Interviewer: Which surface of the flagellar protein FliL, from Chromatiales, does this minibinder cover?

The target sequence: MIESVSHVSLNLFRHCPVRICALLCAISMAQPATAEAEAPPAQAVYESLGPDFTVNLKGSSHYVRVGVQVSTKNPDTVEEIKTHQAALRHAMVLLFSEQTYKGLSKSTQQHKLRLQALDAAISALDEVKANSELTGLYFTRFVME

The starting binder: QRLRYVDLPLEDGTILMGTEEEMEYLLEYAKENYEGFTEKSIEYARKNRRIFYEDFLDEYFGQ

A model of the two together, with the target as the first chain:
Amino acid sequence: MIESVSHVSLNLFRHCPVRICALLCAISMAQPATAEAEAPPAQAVYESLGPDFTVNLKGSSHYVRVGVQVSTKNPDTVEEIKTHQAALRHAMVLLFSEQTYKGLSKSTQQHKLRLQALDAAISALDEVKANSELTGLYFTRFVME
Amino acid sequence: QRLRYVDLPLEDGTILMGTEEEMEYLLEYAKENYEGFTEKSIEYARKNRRIFYEDFLDEYFGQ
Repeated sequence: MIESVSHVSLNLFRHCPVRICALLCAISMAQPATAEAEAPPAQAVYESLGPDFTVNLKGSSHYVRVGVQVSTKNPDTVEEIKTHQAALRHAMVLLFSEQTYKGLSKSTQQHKLRLQALDAAISALDEVKANSELTGLYFTRFVME
Repeated sequence: QRLRYVDLPLEDGTILMGTEEEMEYLLEYAKENYEGFTEKSIEYARKNRRIFYEDFLDEYFGQ
């Protein structure tokens, strides 16, 4: 009467909103319908791109220190982020090293950099033919010195 | 709506940056991961937050 077996996958269920929804959809449906009522909103998963970046800015003695996270609602993309950390970090270093201190002096320029970093991360994953469905990129630290 | 951006300047000069929808995530992340980040730090960041709306991108690209 005790299904100790069914508790085995309990920890998997913490990642599971996506797995369980996918499994439920696969099992319950024979409906290929685009199920526009995809009720369970996929929860974004946040992944760090490793330790903070410290990068010299072009044309000056200044540098920027940036903490970067990306988000995705696709579990396959989560695994690609983890697998391709080096490529993602390399793309960030290249992008940040092209910036100048003056060119990052305003919030609008810094947000443009953040959006460029998102595009660079997507491109880095695309280049290795990985799933690249990122929903966002965030600076968990941004400071220029 | 989801393209509204937020800056959360902290007392030490660093900035948390993302979308307005992620403001609470960013603050909670900092609280859990940065030494010395307290409720007072959260109050400072909320007080000094900047929110940029849809025309932020139009102005930036329109120039």

Designer: A sheet edge and a neighbouring helix. The binder's second strand pairs with target F139 and F142, its first helix lies against target Y46 and Q69, and its other strands meet the target helix around S107 and H111. All structures and outcomes here are computed, with no experiment behind them. Each design edits the template, the best binder so far.

Interviewer: What happens with V6T, Y29Q, R50M and F52L?

Designer: The design scores far below the template and has no reliable placement. It removes rings that lay against target Q69, T140 and H111, plus an arginine that hydrogen-bonded to target S107. Any of these losses could matter.

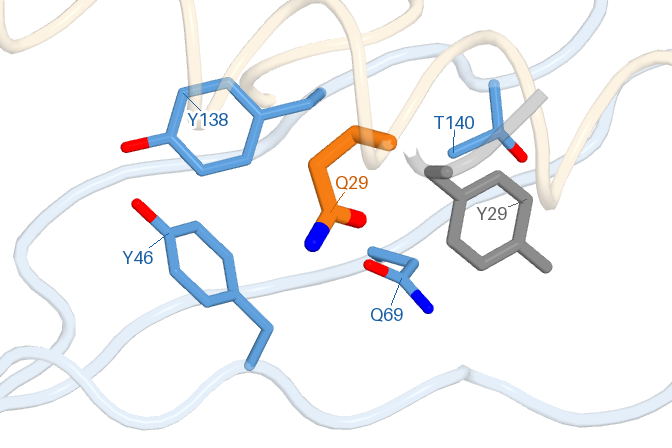
Y29Q overlaid on the template pose near target Q69 and T140, with the old side chain gray, the new orange and the target blue. Only one of the repeated predictions is pictured each time, with dashes for its possible hydrogen bonds; some don't hold up in repeat predictions, and the text doesn't count them.

Interviewer: And T14S with I15T?

Designer: This is predicted to bind better and becomes the template. In the second strand, T15 keeps the backbone pairing with target F142, while S14 loses the threonine's hydrogen bond to that residue. Smaller, more polar side chains may suit this edge, but the contacts don't explain the gain.

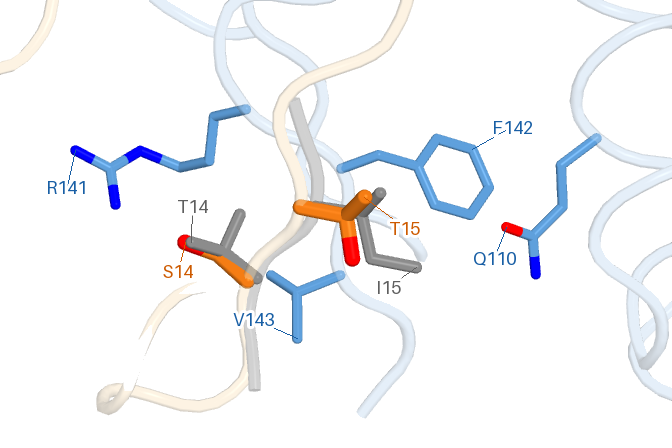
T14S and I15T beside target R141, F142 and V143.

Interviewer: What about G13D and E22K?

Designer: They underperform badly in silico, leaving the pose uncertain. Helix residue E22 lay against target Y46 and hydrogen-bonded to target Y138. Lysine reverses its charge, while replacing G13 may strain the backbone.

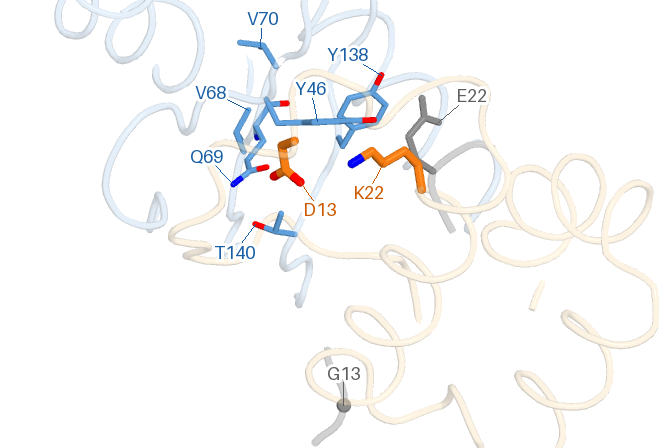
G13D and E22K on the template pose, with target Y46 and Y138.

Interviewer: Y5M and Y25L?

Designer: Predicted binding is far worse, with no dependable pose. Y5 rested on target H111 and L115; Y25 met target Y46 and hydrogen-bonded to target Q69. Both replacements are hydrophobic, but neither offers a ring or hydroxyl.

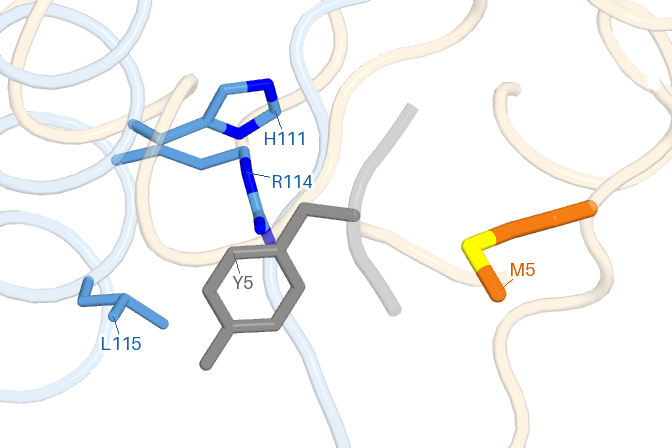
Y5M overlaid near target H111 and L115.

Interviewer: How does Y25L fare alongside L26Y, L57F and F61Y?

Designer: It scores far below the template, and its docking is unresolved. The hydroxyl that bonded to target Q69 is gone again, and larger loop residues at 57 and 61 might crowd target T108.

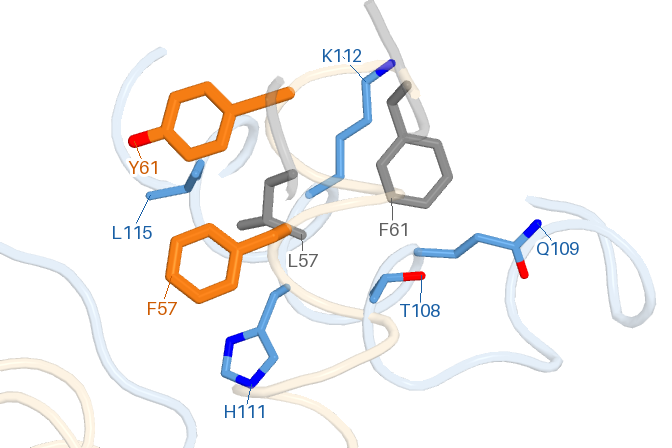
L57F and F61Y overlaid near target T108.

Interviewer: What do D12Y and L57Y do?

Designer: The pair is predicted to bind much worse. Loop residue D12 formed a salt bridge with target R141, which the uncharged tyrosine only grazes, and position 57 loses its hold on target T108. A new hydrogen bond from S14 to target F142 apparently cannot compensate.

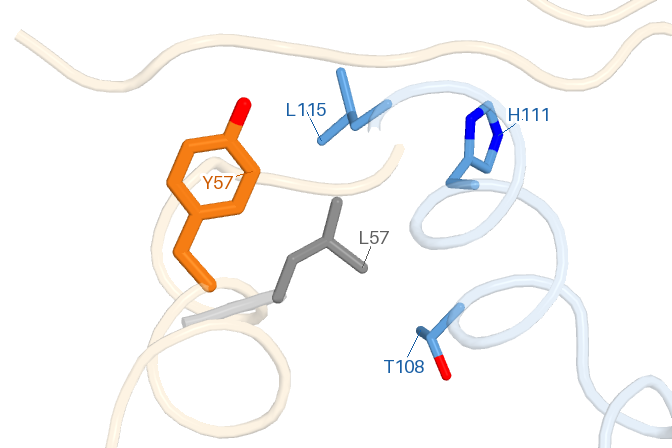
L57Y with target T108, H111 and L115.

Interviewer: And V6N, G18Q, Y34N and Y60T?

Designer: They underperform heavily in silico, without a trustworthy complex. Loop residue Y34 bonded to the backbone of target T140, which asparagine may be too short to reach. Glutamine at 18 also adds bulk near target R114.

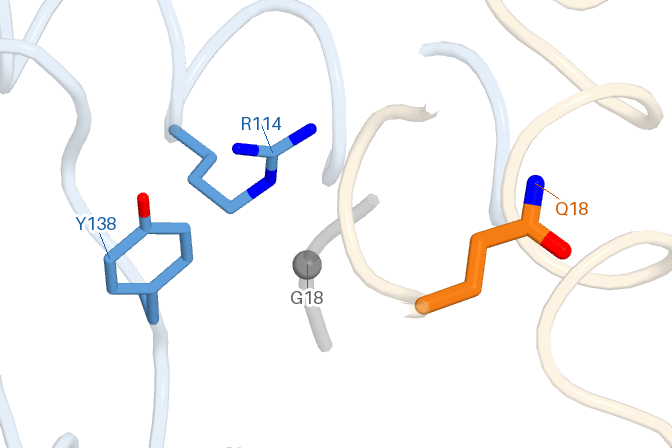
G18Q overlaid near target R114 and Y138.

Interviewer: What about D7N with M17L?

Designer: That scores below the template. N7 still hydrogen-bonds to target S107 and H111, and L17 still nestles among target Q110, H111, F139 and F142. Lost charge or leucine's branching could matter, but the unchanged contacts leave the cause open.

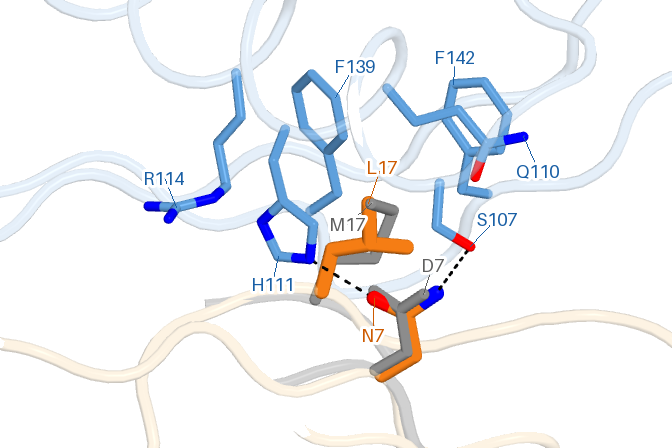
D7N and M17L with target S107, H111 and F139.

Interviewer: Y5S, E22F, Y29E and L57Q?

Designer: This design is predicted to bind far worse and cannot be placed with confidence. Serine and glutamate replace rings that covered target L115 and T140, and phenylalanine cannot make E22's hydrogen bond. No edit can be singled out.

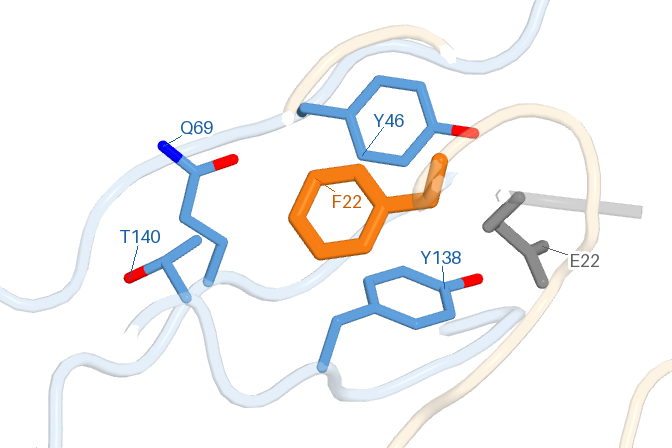
E22F overlaid near target Y46 and Y138.

Interviewer: How about L16F, M17K, E22D and F61Y?

Designer: They score far below the template, with no clear binding mode. Lysine puts a charge where methionine lay against target F139 and F142, which is plausibly costly, though the other edits may contribute.

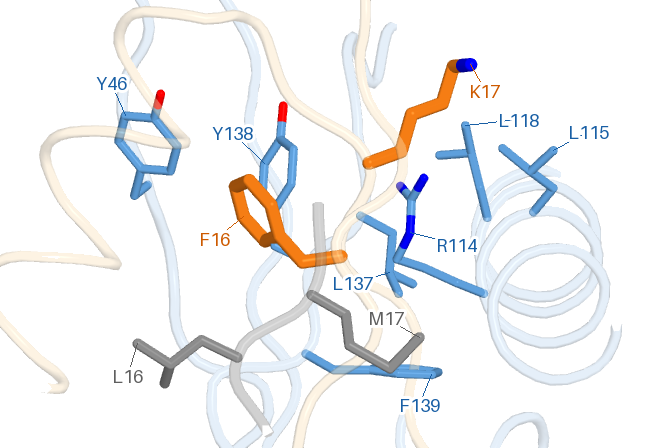
L16F and M17K overlaid near target Y138 and F139.

Interviewer: And Y5E, D7H, Y25A and F61H?

Designer: In silico, the design underperforms by a wide margin, and its position is uncertain. Three edits alter side chains facing the target helix, while alanine removes the ring that met target Y46, so both flanks may suffer.

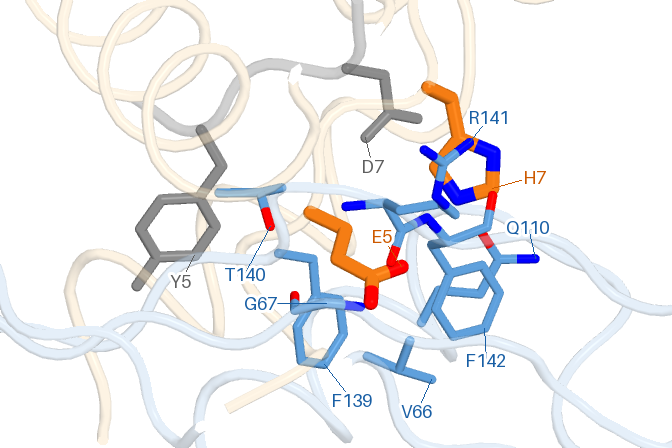
Y5E and D7H on the template pose, with target Q110, F139 and F142.

Interviewer: What comes of D7T, Y29W, I51V and F52I?

Designer: This design outperforms the template in silico, and all four edits carry forward. T7 keeps the hydrogen bonds to target S107 and H111 without a charge. W29 sets a broader ring against target Q69 and T140. I52 stays on target S107 and T108 but leaves H111, and V51 makes no lasting contact. T15 also gains a hydrogen bond to the backbone of target F142. Closer fit may explain it, but the credit belongs to the set.

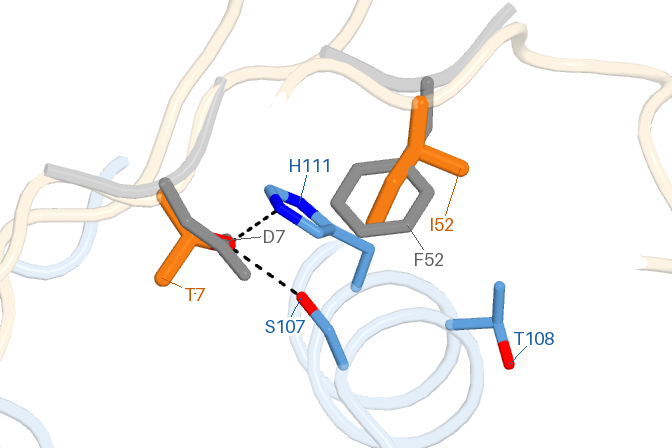
D7T and F52I beside target S107, T108 and H111.

Interviewer: Y5F, L16F, L26I and I52V?

Designer: Predicted binding is much worse, and no convincing pose emerges. Y5 loses its hydroxyl, L16 grows beside target T140, and I52 shrinks beside target S107. Even conservative edits can apparently spoil the fit together.

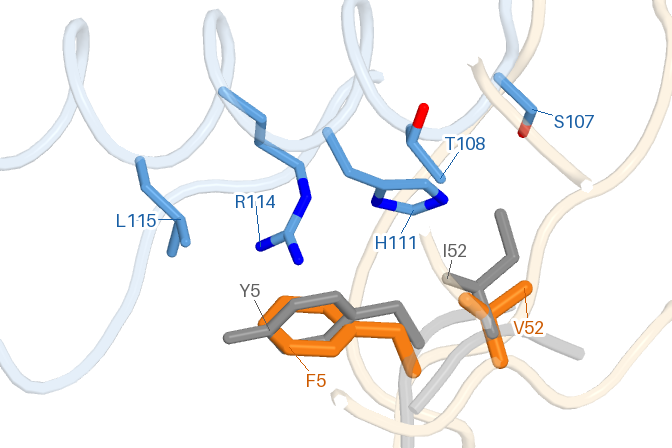
Y5F and I52V overlaid near target S107, H111 and L115.

Interviewer: What about T7N and Y25F?

Designer: The pair scores below the template. N7 keeps both hydrogen bonds. F25 stays against target Y46 but, lacking the hydroxyl, loses target Q69. S14's contact with target V143 and T15's extra bond also disappear. The hydroxyl probably helps, although its effect isn't isolated.

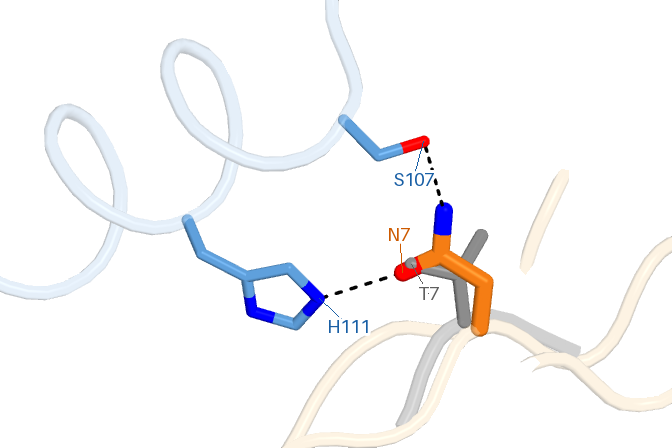
T7N beside target S107 and H111.

Interviewer: And G13L with Y25I?

Designer: They are predicted to bind far worse, with placement in doubt. Isoleucine cannot hydrogen-bond to target Q69 as Y25 did, and leucine adds bulk where glycine just brushed target V143.

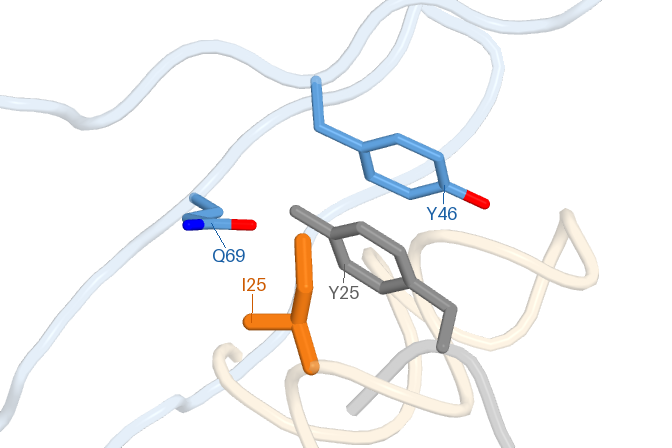
Y25I overlaid near target Y46 and Q69.

Interviewer: What do S14T and T15I do?

Designer: Restoring these starting residues scores far below the template and gives no reliable pose. S14 touched target V143, and isoleucine lacks the hydroxyl for T15's extra bond to target F142. This supports the serine and threonine pair without separating their roles.

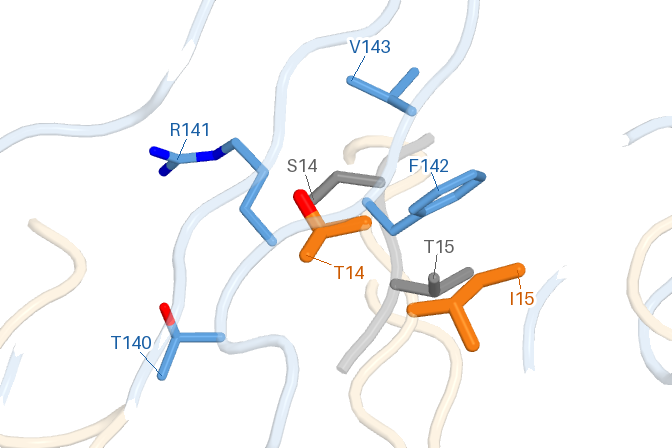
S14T and T15I overlaid near target F142 and V143.

Interviewer: S14D and W29E?

Designer: The design underperforms sharply in silico, its docking unsettled. Acids replace a small neutral residue at target V143 and a broad ring at target Q69 and T140. Lost packing or the cost of burying charge could be responsible.

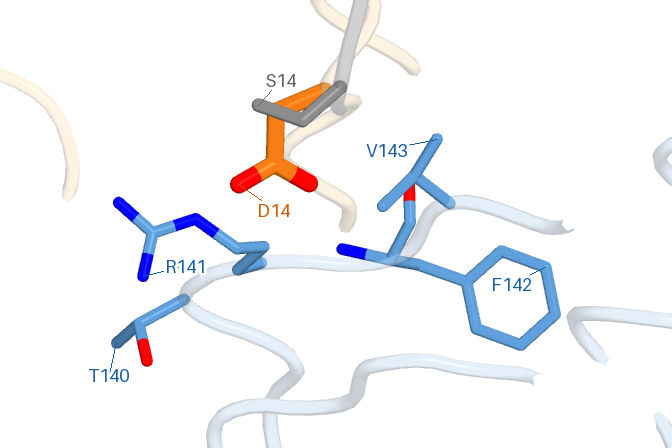
S14D overlaid near target R141 and V143.

Interviewer: Which design is best overall?

Designer: The one carrying D7T, T14S, I15T, Y29W, I51V and F52I. It is predicted to bind far better than the start, with a confidently modelled interface.

Its sequence: QRLRYVTLPLEDGSTLMGTEEEMEYLLEWAKENYEGFTEKSIEYARKNRRVIYEDFLDEYFGQ

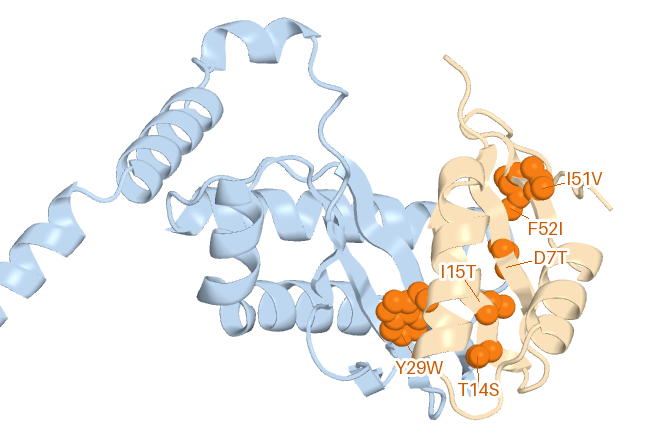
The whole complex, with the target pale blue, the binder pale orange and side chains changed from the start as orange spheres.

Interviewer: So what does this target want from a binder?

Designer: The predictions favor a strand paired with target F139 and F142, carrying small hydroxyl residues at 14 and 15, leucine at 16 and methionine at 17. Over the target sheet, they favor aromatics that also offer polar groups: Y25 at target Y46 and Q69, W29 at target Q69 and T140, and Y34 at target T140 and R141, with E22 hydrogen-bonding nearby. Against the target helix, they favor a tyrosine ring at 5, a compact hydrogen-bonding threonine at 7 and a hydrophobic isoleucine at 52.

They disfavor designs that strip those rings, put charge at 14, 17 or 29, replace the glycines at 13 and 18, or give up the acids at 12 and 22. Since every design combines edits, these preferences are inferences about each position.